The target is a viral cathepsin, a cysteine protease, listed as coming from Papilionoidea (butterflies); the sequence may cover just one domain. The binder is a nanobody, and both chains are numbered sequentially.

Target: MATSASELKRPFYDVNDAEALFEKFVKDFNKSYKDDADREKHYQAFIKSLHTINELNSRGGSATYGINQFADYTEDEHICCCMNKRSKC

Starting nanobody: QVQLVETGGGLVQPGGSLRLSCTASGFPDKTIIHTWYRQAPGKQRELVAVISSKGDRTNYTDSVRGRFTISRDNTKNMVYLQMNSLKPEDTAVYYCNVLFLTSWGQGTQVTVSS

Folding the sequences together gives this model.
């Protein structure tokens, strides 16, 4: 019989656990934030990332998706901060 | 199903051009930033170009700025990397990627040699 998709270890991130997942993420990737407002901004971006990851994994295919160092990045940060910049980011 | 497939690599002479394609099917259109990475033999994988989900914002690493152009056609689920004025140092395997991908595909080989 063909191997099922379950052998690919596709994560599912229950967004009801988002705070605990974020605390683990912060520890695992050594994140630090300027202040509480900055932390909250990145926490909200992290939640959006969990939704995206869950949707991508639910659609199937050969690839897997998961939390990585960019999970707290906003779209602006992805465009500006991942490479050399035309202006300061 | 969600799939990313890179095509368009090959052997070209210095100064030549290639257009790489990434077929990005099954993705939610509104939430996906696309990137191109490359890895030369013996070197770490590096980010080359990034494009926003709508295609209206782009950025490039300095070594390719002005020579490479990333673009997308959301009606065809395609992302492109137009590479002009190619140099031997652009020789690498090029990978199409999206946010949160935890595994890499095969990539497409670009070789710039006389």
């Amino acid at each position: 019989m063909a191997t099922s998709a379950s052998e690919l270890k596709r994560p599912f991130y229950d967004v009801n656990d988002a705070e605990a997942l974020f605390e683990k993420f912060v520890k695992d990737f050594n994140k630090s934030y300027k202040d509480d407002a900055d932390r909250e901004k990145h926490y909200q971006a992290f939640i959006k990332s969990l939704h995206t990851i869950n949707e991508l994994n639910s659609r199937g295919g050969s690839a897997t998706y998961g939390i990585n160092q960019f999970a707290d990045y906003t779209e602006d940060e992805h465009i500006c901060c991942c490479m050399n910049k035309r202006s300061k980011c | 199903q969600v799939q990313l497939v890179e095509t368009g690599g090959g052997l070209v002479q210095p100064g030549g051009s290639l257009r790489l394609s990434c077929t990005a099917s099954g993705f939610p259109d509104k939430t996906i930033i696309h990137t191109w990475y490359r890895q030369a033999p013996g070197k770490q994988r590096e980010l080359v170009a990034v494009i926003s989900s709508k295609g209206d914002r782009t950025n490039y690493t300095d070594s390719v700025r002005g020579r490479f152009t990333i673009s997308r056609d959301n009606t065809k689920n395609m992302v492109y990397l137009q590479m002009n004025s190619l140099k031997p140092e652009d020789t690498a395997v090029y990978y199409c990627n999206v946010l949160f991908l935890t595994s890499w595909g095969q990539g497409t080989q670009v070789t710039v040699s006389s």

The site on the target spans a helix from S49 to R59, a loop from G60 to F70, and a helical stretch from E75 to C82 with the adjoining M83. All structures and binding effects here are computed, not measured, and may be mistaken. Each mutant is made from and compared with the best design so far, called the reference.

## Positions 32 and 100

What do I32Y and F100H do to the nanobody? They are predicted to improve binding. In CDR1, Y32 rests against target T52 and L56, which isoleucine only grazed. In CDR3, H100 keeps the backbone hydrogen bond with target G66 and adds a bond to S49 that phenylalanine's ring cannot form. Binder K30 also gains a salt bridge to target E55. Either mutation could be responsible, and both enter the reference.

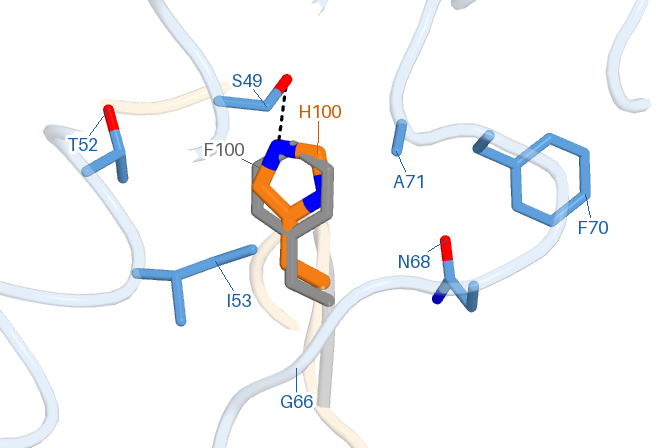
F100H near target S49, T52, I53 and G66, with the old side chain gray, the new one orange and the target blue. Here and below, any dashes link polar atoms that lie close in one sampled model; the discussion ignores those that don't recur across predictions.

## Positions 30, 33 and 57

How do K30G, I33L and R57Y fare? The mutant is far less likely to bind, by the model, and has no reliable placement. Losing the salt bridges from K30 and R57 to target E55 and D76 is a plausible cause, though I33L may contribute.

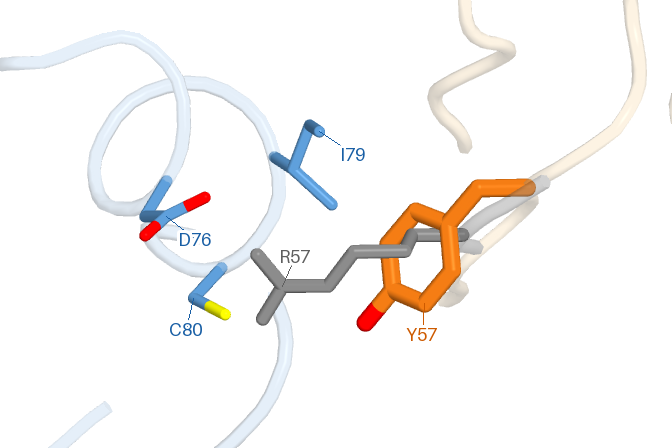
R57Y beside target D76, I79 and C80.

## Positions 28, 57 and 102

What about P28F, R57N and T102Y? Predicted affinity is much lower, again without a trustworthy complex to inspect. R57's pairing with target D76 is necessarily gone, and rings might crowd the sites where P28 met the first helix and T102 met the loop.

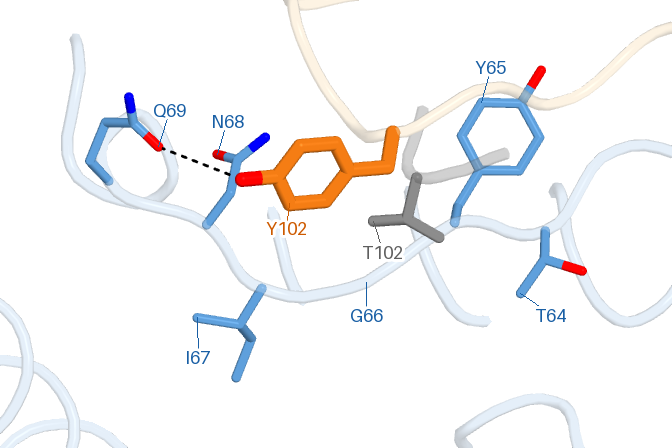
T102Y along target T64 to Q69.

## Positions 32, 52 and 98

Do Y32F, S52E and V98W help? They are expected to reduce affinity sharply. F32 keeps tyrosine's contacts and W98 leans on target Y65, but E52 in CDR2 brings a negative charge close to target E75. Repulsion is a reasonable suspect.

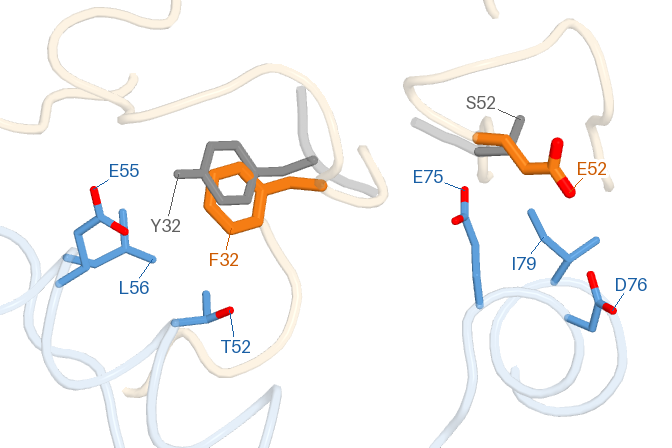
Y32F and S52E with target T52, L56, E75 and I79.

## Positions 99, 101 and 102

What happens when CDR3 takes L99F, L101Y and T102L? Predicted affinity is higher. F99 extends from target H78 to F70 and C82, Y101 trades A63 and Y65 for F70, and both backbones bond to target N68. L102 gives up threonine's side-chain hydrogen bond but keeps the backbone pairing with target T64 and reaches P11. Fuller hydrophobic coverage probably helps, and all three are kept.

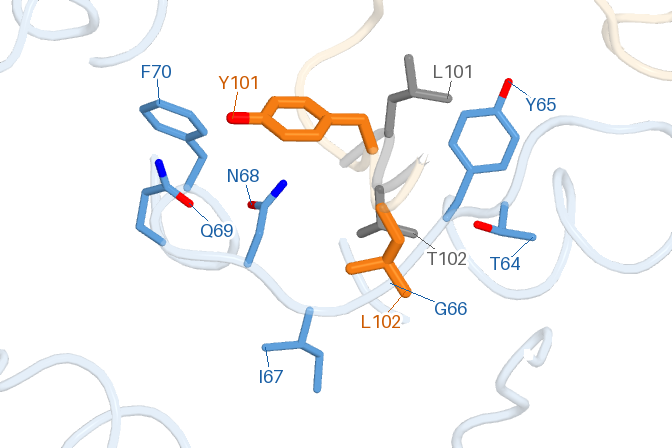
T102L and L101Y along target T64 to F70.

## Positions 101 and 102

How does the reference respond to Y101L and L102A? The pair is predicted to impair binding. L101 returns to target A63 and Y65, A102 falls short of P11, and binder residues 99 and 101 both release target N68 and F70. The larger side chains seem to support this arrangement.

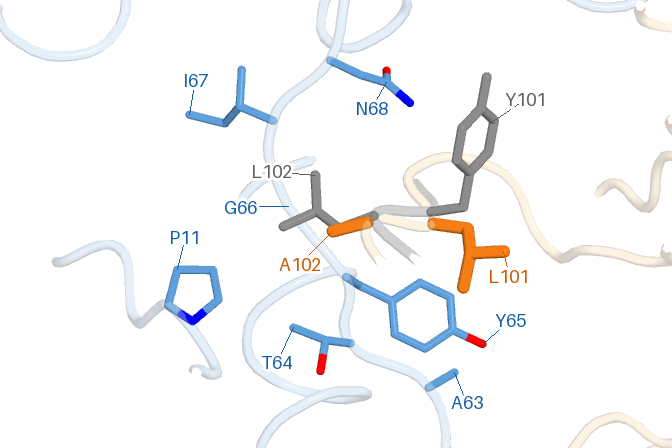
L102A and Y101L near target P11 and A63 to N68.

## Positions 31, 34 and 53

What follows from T31P, H34M and S53K? They are expected to enhance affinity, and join the reference. The contacts do not explain why: positions 31 and 34 have no lasting target contact, and K53, like serine, only brushes target E75. A steadier CDR1 or attraction to the acidic surface is possible.

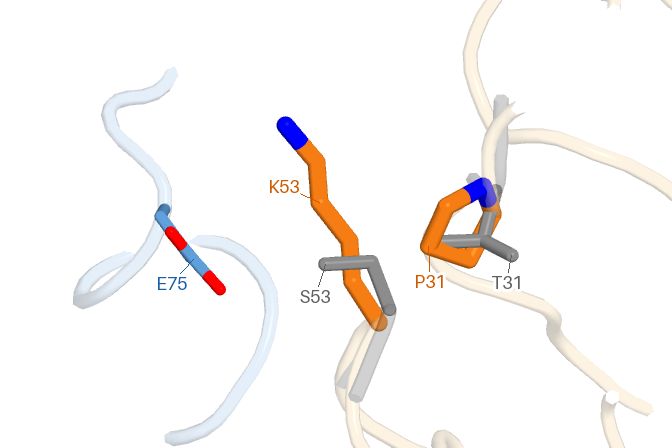
S53K and T31P, with target E75.

## Positions 28 and 33

What is the effect of P28S and I33A in CDR1? They are predicted to be harmless but no gain, so the reference stands. Position 28 lets go of target E55, L56 and R59, and position 33 of E75 and H78, which suggests these contacts contribute little.

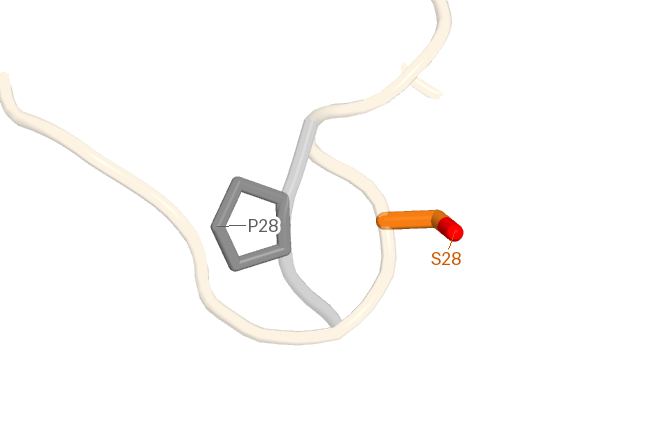
P28S, with the old binder overlaid on the new pose and no target residue close enough to draw.

## Positions 30, 50 and 59

Do K30R, V50S and N59I suit the site? The mutant is less likely to bind, by the model. R30 preserves the bridge to target E55, so suspicion falls on CDR2. S50 largely loses valine's hold on target I79 and M83, while I59 touches C80 and M83 but cannot make asparagine's hydrogen bonds to the I79 and C80 backbone.

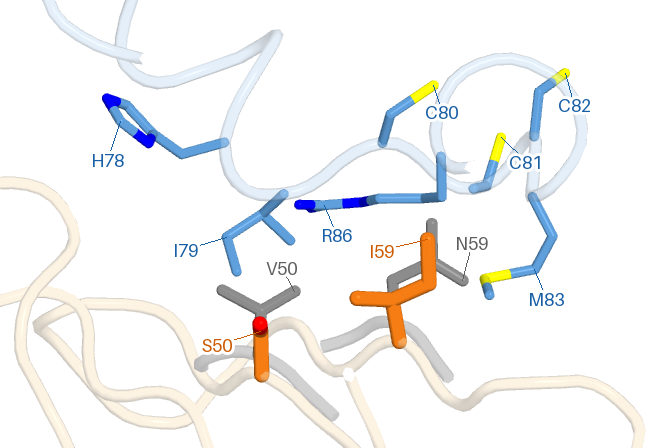
N59I and V50S beside target H78 to M83.

## Positions 28, 33 and 54

What if P28S and I33A come with K54S? Predicted affinity is about the same, and none is adopted. The same CDR1 contacts disappear, and neither lysine nor serine at CDR2 position 54 engages the target steadily.

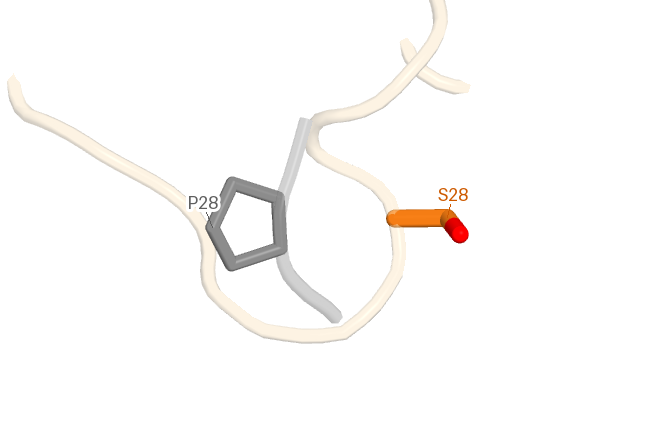
P28S, shown with the old binder laid over the new pose, too far from the target for any of its residues to appear.

## Positions 29 and 54

Do D29I and K54S make a difference? They are expected to leave affinity essentially unchanged, and the reference stays. Neither position holds the target before or after. Binder P28 leaves the first helix while F27 reaches target R59, again suggesting some freedom in this part of CDR1.

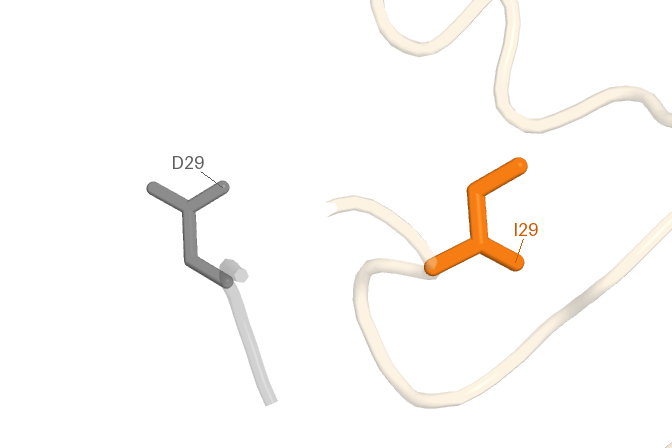
D29I, with the old binder superposed on the new pose and no target residue in range.

## Positions 33 and 101

How do I33P and Y101L turn out? They are predicted to be harmful. P33 only skims target H78. L101 keeps its backbone bond to target N68 but exchanges F70 for Y65, and binder L102 loses target P11. Since alanine was tolerated at 33, the lost tyrosine or proline's backbone constraint is the likelier cause.

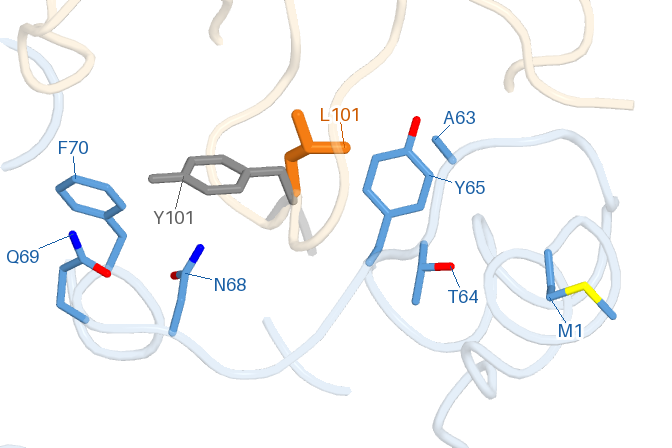
Y101L among target A63, Y65, N68 and F70.

## Positions 27, 99 and 101

What comes of F27R, F99L and Y101L? They are predicted to impair binding severely. Removing the three rings costs contact with target L56, C82 and F70 respectively, although L99 still touches F70. The binder's N-terminus also loosens from target R59 to G61. The losses may add up.

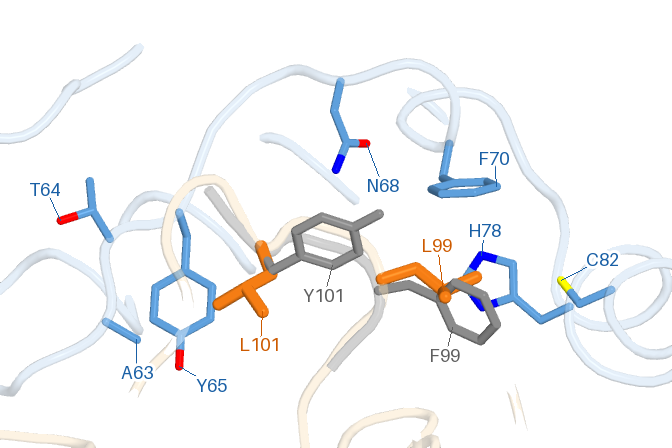
F99L and Y101L near target Y65, F70, H78 and C82.

## Positions 50 and 53

Where do V50G and K53H lead? Predicted affinity falls steeply. Glycine has no side chain to cover target I79 and M83, and H53 loses even lysine's faint touch on E75. Together with the V50S mutant, this suggests that position 50 needs hydrophobic bulk.

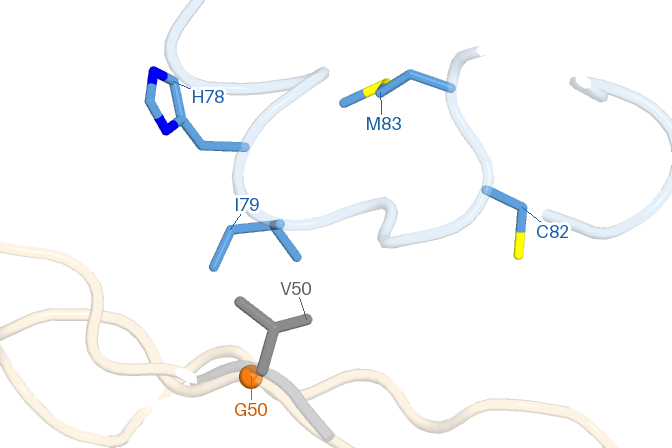
V50G facing target H78, I79, C82 and M83.

## Positions 52, 98 and 103

What do S52K, V98P and S103E bring? By the model, the mutant is much less likely to bind. K52 gains a salt bridge to target D76, but P98 leaves target Y65, E103 loses serine's hydrogen bonds with T64, and the nanobody shifts position. Disrupted pairing between CDR3 and the target loop may outweigh the new bridge.

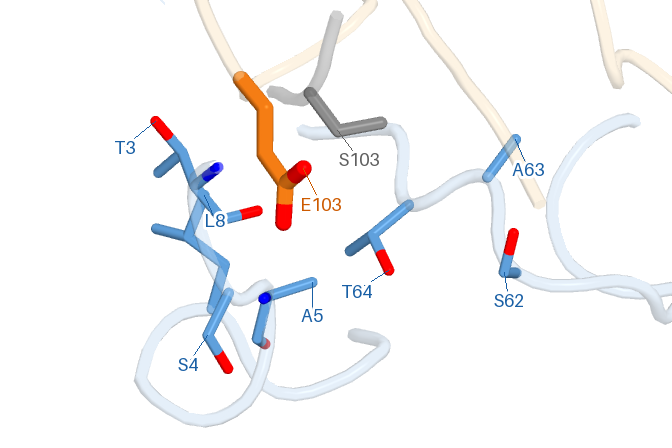
S103E near target S62, A63 and T64.

## Positions 32, 52 and 101

How are Y32F, S52I and Y101Q received? They are expected to reduce affinity greatly. F32 retains its contacts, and I52 adds target E75 to I79. Q101 abandons target N68 and F70, while binder L102 loses P11 and S103 loses its backbone pairing with T64. A loosened CDR3 is one explanation, but the other mutations are not cleared.

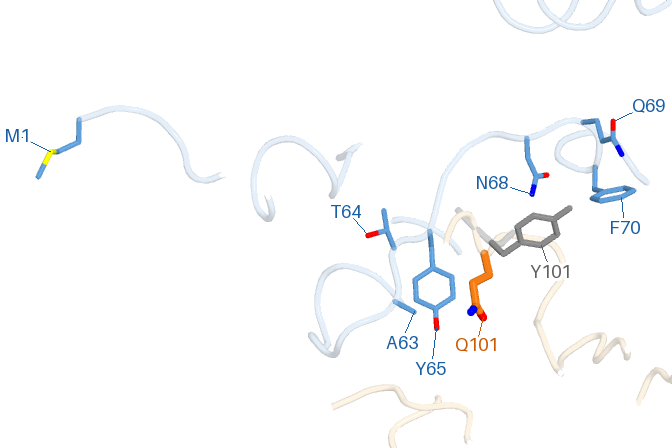
Y101Q with target A63, Y65, N68 and F70.

## Positions 98 and 99

And V98R with F99S? These are predicted to be very harmful. R98 reaches target L56 as binder Y32 loses it. S99 hydrogen bonds to target H78 but gives up N68, F70 and C82, and a small polar group probably cannot replace a ring there.

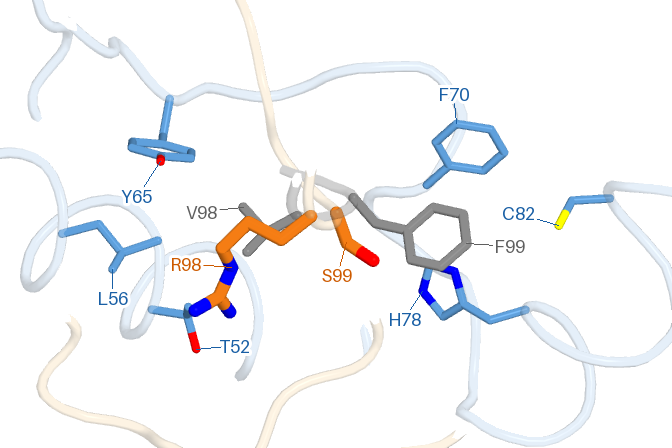
F99S and V98R among target L56, Y65, F70, H78 and C82.

## What the target wants

The best design carries T31P, I32Y, H34M, S53K, L99F, F100H, L101Y and T102L. Its predicted affinity is far higher than the starting nanobody's, and its interface is modelled with confidence.

Final nanobody: QVQLVETGGGLVQPGGSLRLSCTASGFPDKPYIMTWYRQAPGKQRELVAVISKKGDRTNYTDSVRGRFTISRDNTKNMVYLQMNSLKPEDTAVYYCNVFHYLSWGQGTQVTVSS

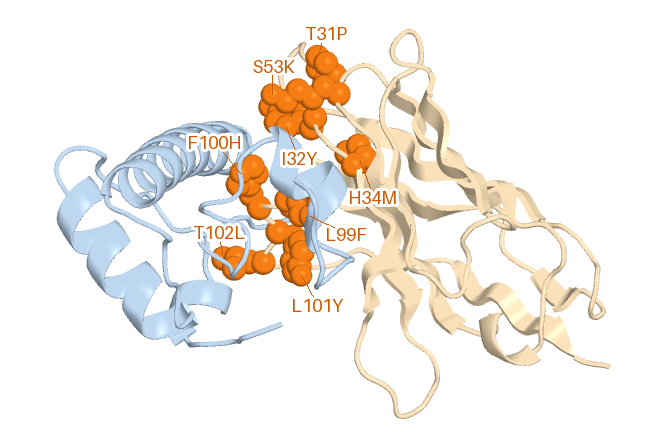
The final complex, with the target pale blue, the binder pale orange and side chains that differ from the start as orange spheres.

Because the mutations came in groups, individual preferences are inferences. The predictions favor a CDR3 that pairs with the target's loop through backbone bonds to T64, G66 and N68. They favor rings at binder positions 99 and 101 against target F70, histidine at 100 beside S49, leucine at 102 reaching P11, and serine at 103 bonding to T64.

Around this core, they favor binder Y32 against target T52 and L56, hydrophobic V50 against I79 and M83, and N59 bonding to the target backbone. Positive side chains at 30 and 57 suit target E55 and D76. Binder positions 28, 29 and 54 look more forgiving, as does alanine at 33.

The predictions argue against shrinking binder residues 50, 99 or 101, removing the salt bridges, or replacing the small residues at 52 and 98 with bulky or charged ones, especially an acid beside target E75.